Target sequence (DivIVA domain-containing protein, Microbacterium): MTGSGGLTAAEVAGARIPVRRLGSRYDIADVDRFLNECRATLEAWERARATATGLSAGDVATTSFGSPRGFTPGYDADAVDDLLDRIVVRLRELAG

Starting nanobody (VHH) sequence: EVQLVESGGGLVQAGGSLRLSCVASGITKPFGLQAWYRQPPGNERDWVATILKSSTIYADSVKGRFTVSRDNAKNTLYLQMNSLEPEDTATYYCWDSRNEIWGQGTLVTVSS

A model of the two together, with the target as the first chain:
Amino acid sequence: MTGSGGLTAAEVAGARIPVRRLGSRYDIADVDRFLNECRATLEAWERARATATGLSAGDVATTSFGSPRGFTPGYDADAVDDLLDRIVVRLRELAG
Amino acid sequence: EVQLVESGGGLVQAGGSLRLSCVASGITKPFGLQAWYRQPPGNERDWVATILKSSTIYADSVKGRFTVSRDNAKNTLYLQMNSLEPEDTATYYCWDSRNEIWGQGTLVTVSS
């Protein structure tokens, strides 16, 4: 039985993460690079039922990003952390 | 200045339990993504567990035996370790992703 789908590769690709110049935030390039890997992993599961050649939930759980200094723009840290949590949940469901 | 201080380590018999604490000081916000790692003697540091906003994730070697939790009011991360095995002997470190900082570690020795 299939329920509603979980987080999709398209949703990760289309995520709009707030950009901040102050407060807790992550380096945009670091986050974009990692989220692209997450998207590719989810896409592989969606298309071919990948065996585990992409990222695991553990890989997401151990990632870290740089923090911009001064007024350099970065992605809102809470929003990124929320998205990572959703990705972890989805990867666990797929490996399950 | 942000500091993480682990405590609760010690000598314990195989099959026993310990609870580790990681107290954060100098932090003005609650924990975000936080983790426990361990470094067995003579080996590289291994990931143990991570606590996210709504999820906890464990390394296969500790799943079912260890539980990570957090008390935001005390700025404290916990690791409950049950059914300890000699292979769990290591220095245990806590880590905070937002500050990119490690604690100094607490030694756990599990005797057979």

The site has an acidic helical stretch, with target Asp78, Asp81, Asp82 and Asp85 alongside Leu84, Val88 and Arg92. Beside it lie a second helical stretch, Ala57 to Thr62, and loops carrying Thr63, Ser64, Ser24 and Tyr26. The starting binder meets the target through CDR2, CDR3 and framework Trp47. Numbering is sequential along each chain and follows no antibody scheme.

All structures and binding effects here are computed, not measured.

## Candidate 1: R98K

With R98K in CDR3, predicted binding gets much worse. Binder Arg98 rests against target Ala77 and forms salt bridges with Asp78 and Asp81, while the lysine variant cannot be placed reliably. The charge is conserved, so the reach or shape of the guanidinium group may matter in this design. Arg98 stays.

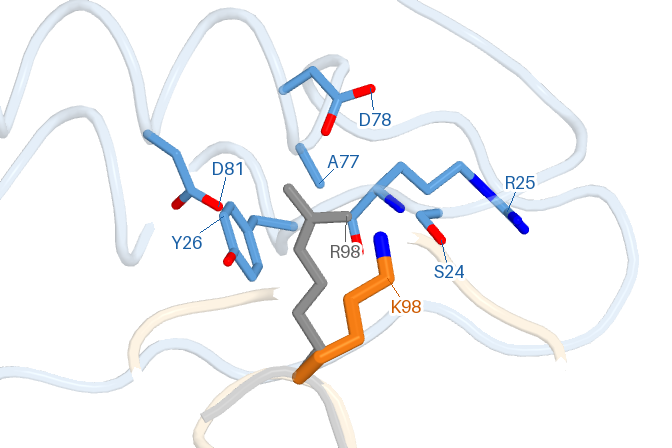
R98K overlaid on the earlier pose near target Ala77, Asp78 and Asp81, with the old side chain gray, the new one orange and target residues blue. The close-ups each come from a single predicted structure, whose polar contacts are dashed; some don't hold up in repeat predictions, and the text doesn't count them.

## Candidate 2: S55H

As a result of S55H in CDR2, predicted affinity falls. Binder Ser55 hydrogen-bonds to target Asp85 through both backbone and hydroxyl. An imidazole ring may be too bulky for that arrangement, though the variant gives no dependable structure to check. Ser55 stays.

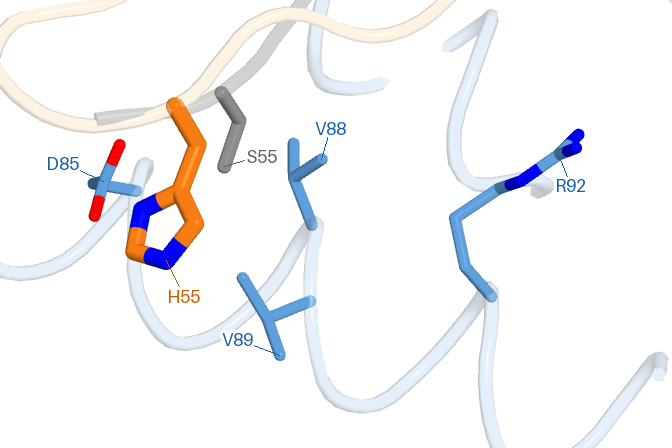
S55H beside target Asp85, Val88, Val89 and Arg92.

## Candidate 3: S55L

Introducing S55L sharply decreases modelled affinity. Leucine has no hydroxyl to offer target Asp85, and the binding pose becomes uncertain. Taken with histidine, this suggests that the position suits a small polar side chain. The starting design remains the running best.

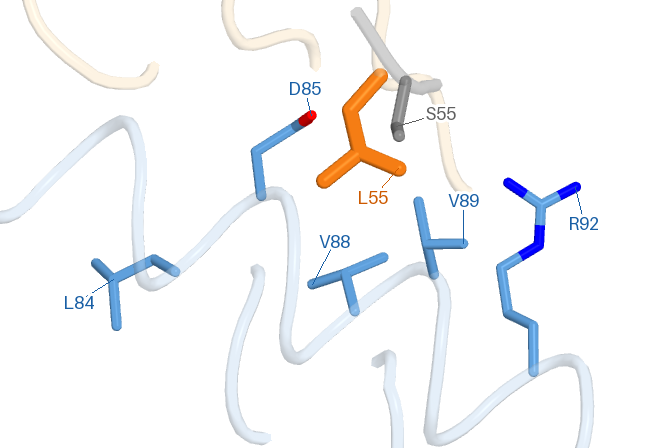
S55L overlaid on the earlier pose near target Leu84, Asp85 and Val88.

## Candidate 4: I57V

Here I57V in CDR2 is examined, and it enhances predicted binding. Binder Ile57 lies against target Val88 and Arg92, whereas valine, one carbon smaller, settles against Ala57 and Ala61 on the other helix. Binder Leu52 also gains contact with target Val88, so the smaller side chain may let the loop seat better. I57V enters the running best.

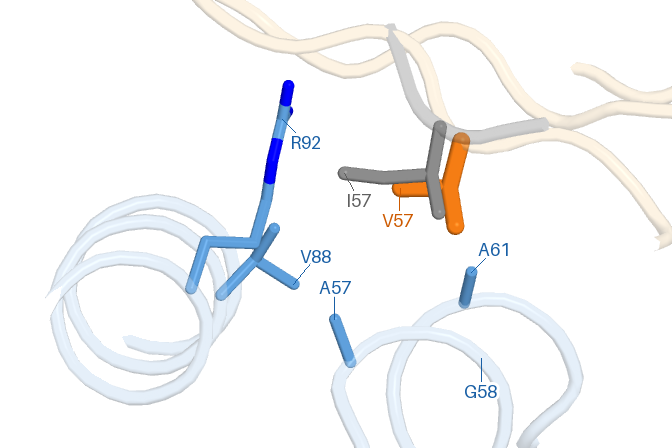
I57V among target Ala57, Ala61, Val88 and Arg92.

## Candidate 5: S54Y

When it comes to S54Y in CDR2, computed binding stays about where it was. The serine hydroxyl's hydrogen bond to target Asp85 gives way to tyrosine packing against the same residue. The backbone hydrogen bond survives, and binder Lys53 adds its own to Asp85, which may offset the loss. The substitution is not carried forward.

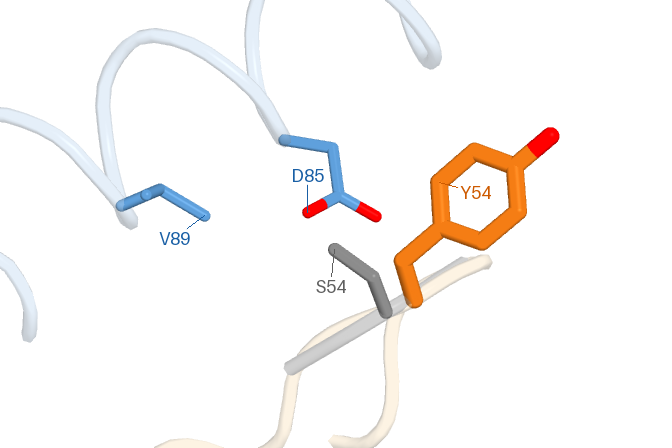
S54Y beside target Asp85 and Val89.

## Candidate 6: L33R

As a result of L33R in CDR1, predicted affinity rises. Binder Leu33 only leans on target Asp81. Arginine forms a salt bridge with it, hydrogen-bonds to the backbone of target Ala61 and Thr63, and lies against Thr63 and Leu84. A long hydrogen-bond donor seems to suit this polar spot, even though binder Thr50 loses its bond to the target Ala61 backbone. L33R is kept.

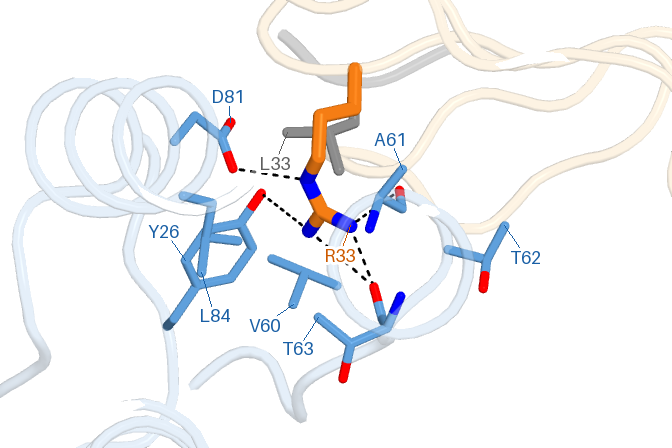
L33R among target Ala61, Thr63, Asp81 and Leu84.

## Candidate 7: T50D and R98K

Introducing T50D in CDR2 together with R98K greatly decreases predicted affinity. The binder adopts a different pose. Its position 50 leaves target Ala61 for a salt bridge with Arg92, and its position 98 trades bridges with target Asp78 and Asp81 for a bridge with Asp82. R98K was costly alone in an earlier design, but the share due to T50D is unknown. Neither is kept.

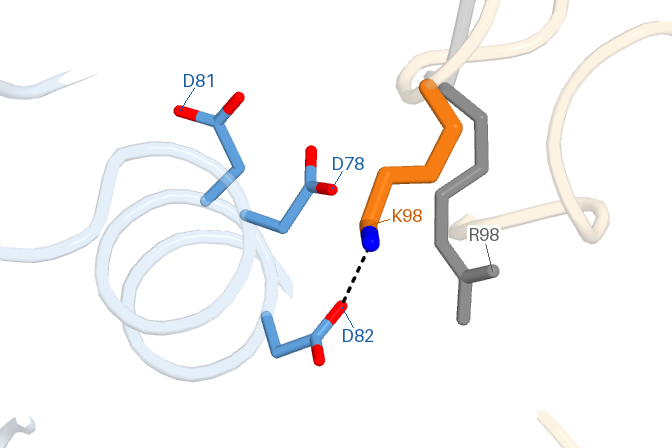
R98K near target Asp78, Asp81 and Asp82, with the old binder overlaid on the new pose.

## Candidate 8: L52G

Here L52G in CDR2 is examined, and it strongly diminishes modelled binding. Binder Leu52 presses against target Asp85, which glycine hardly reaches. Removing the side chain probably leaves a gap and may loosen the loop. Leu52 stays.

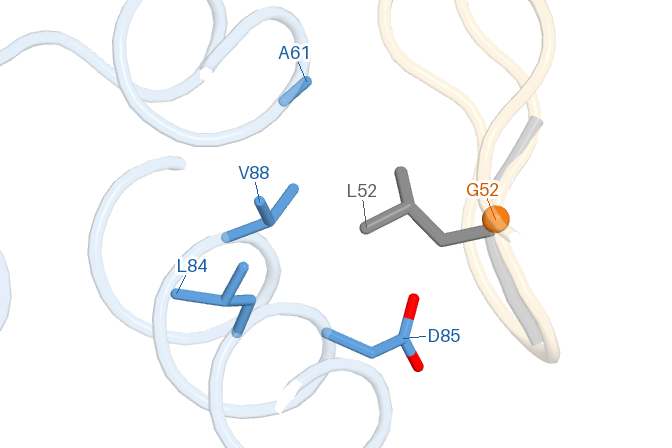
L52G near target Ala61, Leu84, Asp85 and Val88.

## Candidate 9: K53R and S97R

With K53R in CDR2 and S97R in CDR3, predicted binding gets better. Binder Arg53 preserves the lysine's salt bridge to target Asp82. Binder Arg97 keeps the serine's hydrogen bond to target Tyr26 and adds packing there, a hydrogen bond to Ser24 and a salt bridge to Asp81.

Nearby contacts shift: the hydrogen bond to the target Ala61 backbone passes from binder Arg33 to Thr50, and binder Val57 reaches target Val88. Position 97 shows the larger change, but neither substitution is isolated. Both enter the running best.

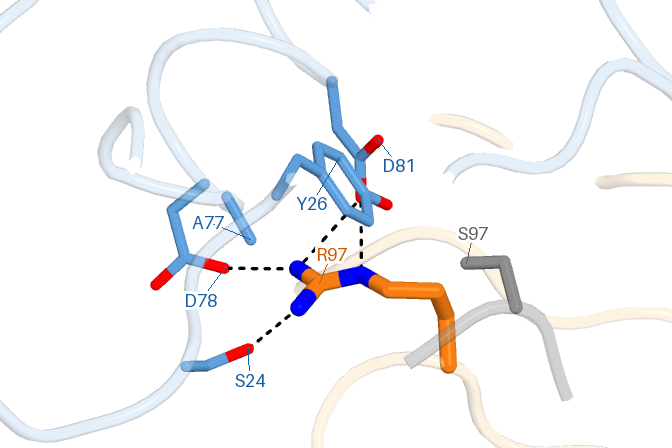
S97R beside target Ser24, Tyr26 and Asp81.

## Candidate 10: R53N

As a result of R53N, much of the predicted affinity is lost. The salt bridge to target Asp82 becomes a hydrogen bond from a neutral amide, and binder Arg97 loses its bond to target Tyr26. Lysine and arginine both make the bridge, which suggests that this acidic patch favors a long cation. Arg53 stays.

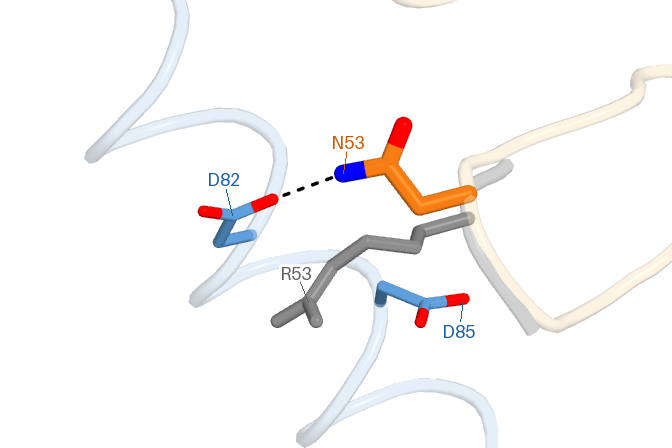
R53N beside target Asp82 and Asp85.

## Candidate 11: L52R and V57I

Introducing L52R and V57I steeply lowers computed affinity. In the running best, binder Leu52 touches target Asp85, and binder Val57 touches target Ala57, Ala61 and Val88. The variant has no trustworthy pose. V57I reverses an earlier gain, and arginine may fit poorly where leucine packed, but the effects cannot be separated. Both are dropped.

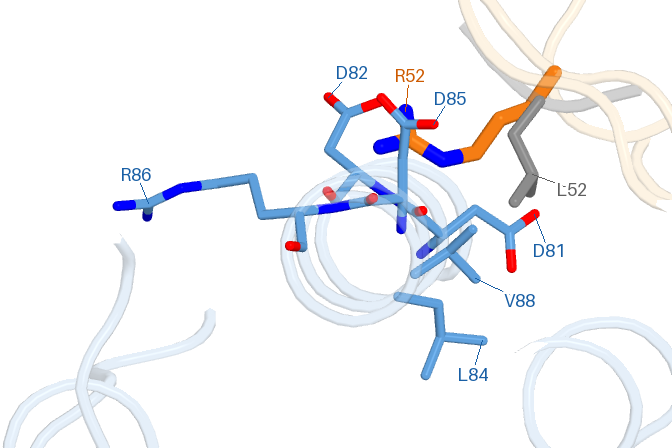
L52R overlaid on the earlier pose near target Asp81, Leu84, Asp85 and Val88.

## Candidate 12: R33K

Here R33K is examined, and predicted binding is greatly diminished. In the running best, binder Arg33 hydrogen-bonds to target Tyr26 and the Thr63 backbone and pairs with Asp81. Lysine engages only target Ala61, while binder Arg97 moves a hydrogen bond from target Tyr26 to the Thr63 backbone. A lone amine apparently cannot span the partners that a guanidinium reaches. Arg33 stays.

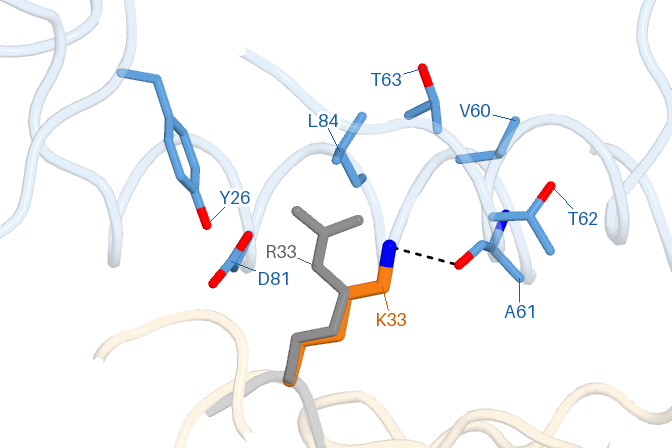
R33K among target Tyr26, Ala61, Thr63 and Asp81.

## Candidate 13: L52G

When L52G is tried with binder Arg53 and Arg97 in place, modelled binding again gets much worse. The leucine that meets target Asp85 is gone, and no clear binding arrangement emerges. The added arginines do not appear to compensate. Leu52 stays.

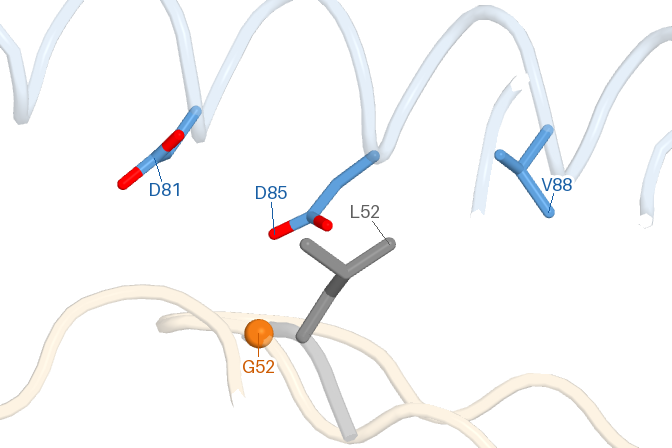
L52G near target Asp81, Asp85 and Val88.

## Candidate 14: S54L

As a result of S54L, predicted affinity is essentially unchanged. Like tyrosine, leucine replaces the hydroxyl's bond to target Asp85 with packing and keeps the backbone bond, while binder Arg53 gains a backbone bond to the same aspartate. Position 54 seems to work mainly through its main chain. Ser54 stays.

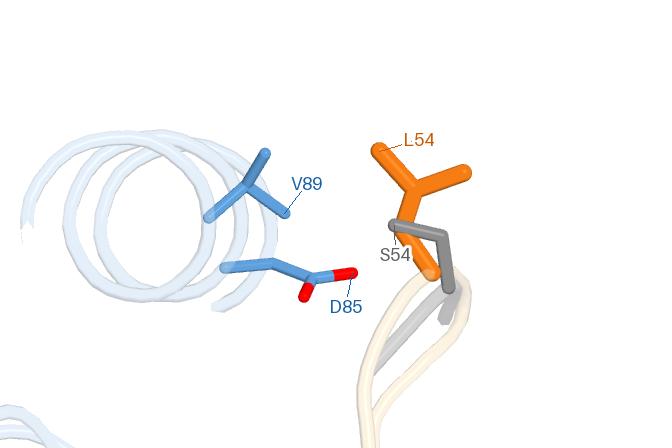
S54L beside target Asp85 and Val89.

## Candidate 15: R97H

Introducing R97H increases predicted affinity. Histidine gives up the arginine's contacts with target Ser24, Tyr26 and Asp81 and rests against Thr62. Binder Arg33 lets go of target Tyr26 but gains hydrogen bonds to the backbone of Val60 and Ala61, plus packing against Thr63. The benefit may be indirect, with Arg33 settling better once a nearby arginine is removed. R97H is kept.

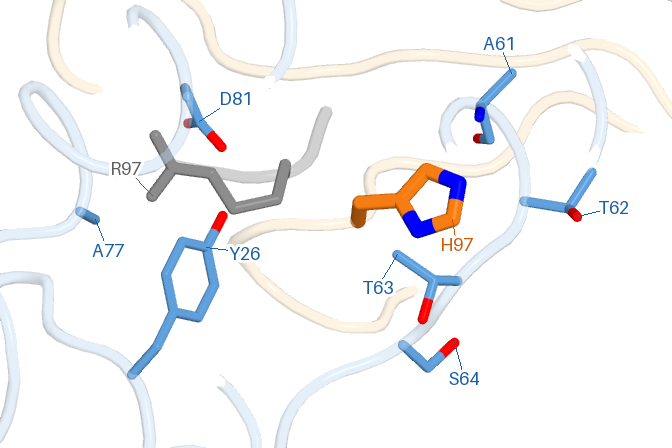
R97H near target Tyr26, Thr62 and Asp81.

## Candidate 16: R98E

Here R98E is examined, and computed binding is largely unaffected. Glutamate still lies against target Ala77 and Asp78, but puts a negative charge near Asp78 and Asp81, where arginine made salt bridges. Binder Lys29 gains a bridge to target Asp78, while binder Thr50 and Leu52 each lose a contact. These shifts do not fully explain why the charge reversal is tolerated. Arg98 stays.

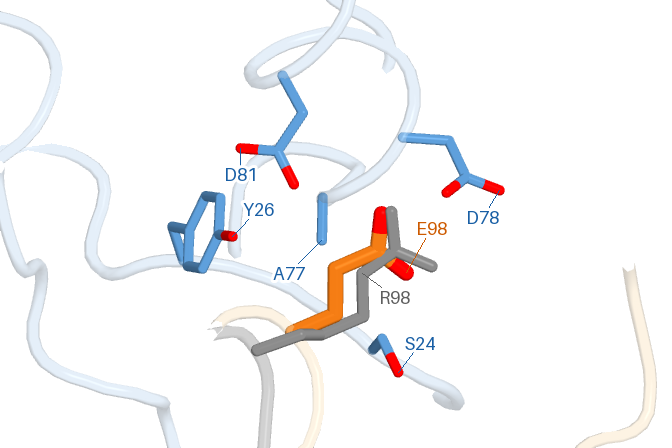
R98E beside target Ala77, Asp78 and Asp81.

## Candidate 17: R33L and R98F

With R33L and R98F, predicted binding gets much worse. Nonpolar side chains can make neither binder Arg33's hydrogen bonds to the target backbone nor binder Arg98's salt bridges, and the variant's placement is unresolved. Undoing L33R plausibly contributes, but phenylalanine is not tested alone. Neither is kept.

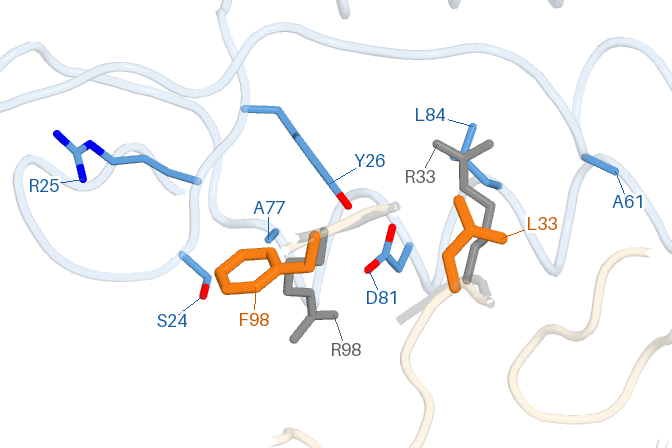
R33L and R98F overlaid on the earlier pose near target Tyr26, Ala61, Ala77 and Asp81.

## Overall best

Candidate 15 is the overall best. It carries L33R, K53R, I57V and S97H relative to the start and is predicted to bind far better, with a confidently modelled interface.

Final sequence: EVQLVESGGGLVQAGGSLRLSCVASGITKPFGRQAWYRQPPGNERDWVATILRSSTVYADSVKGRFTVSRDNAKNTLYLQMNSLEPEDTATYYCWDHRNEIWGQGTLVTVSS

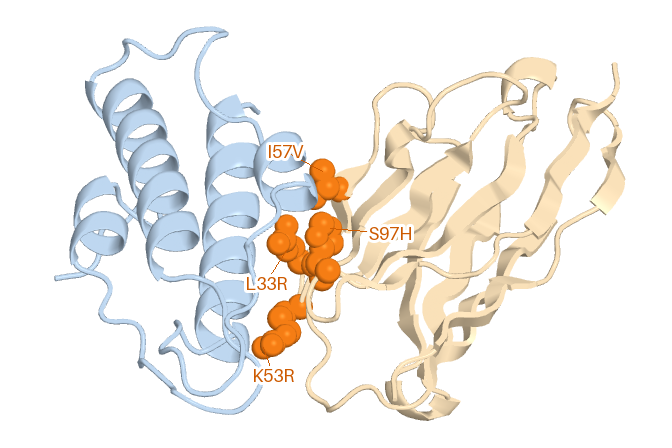
The whole final complex, with the target pale blue, the binder pale orange and side chains that differ from the start as orange spheres.

## What this target wants

The predictions favor arginine at binder position 33, donating hydrogen bonds to the backbone of target Val60, Ala61 and Thr63, and a long cation at binder position 53, facing target Asp82. In CDR2 they also favor leucine at 52 against target Leu84, Asp85 and Val88, serine at 55 bonded to target Asp85, and a compact valine at 57 against target Ala57 and Ala61. Histidine is preferred to arginine at binder position 97. Binder Trp47, Thr50 and Thr56 also contact the target, though none is varied alone.

Binder position 54 tolerates larger side chains while its backbone holds target Asp85. Position 98 follows no simple charge rule, since lysine is costly in the starting design and glutamate is tolerated in a later one. The predictions argue against glycine at 52, bulk at 55 and a short neutral side chain at 53, and against assuming that lysine can stand in for arginine at 33 or 98.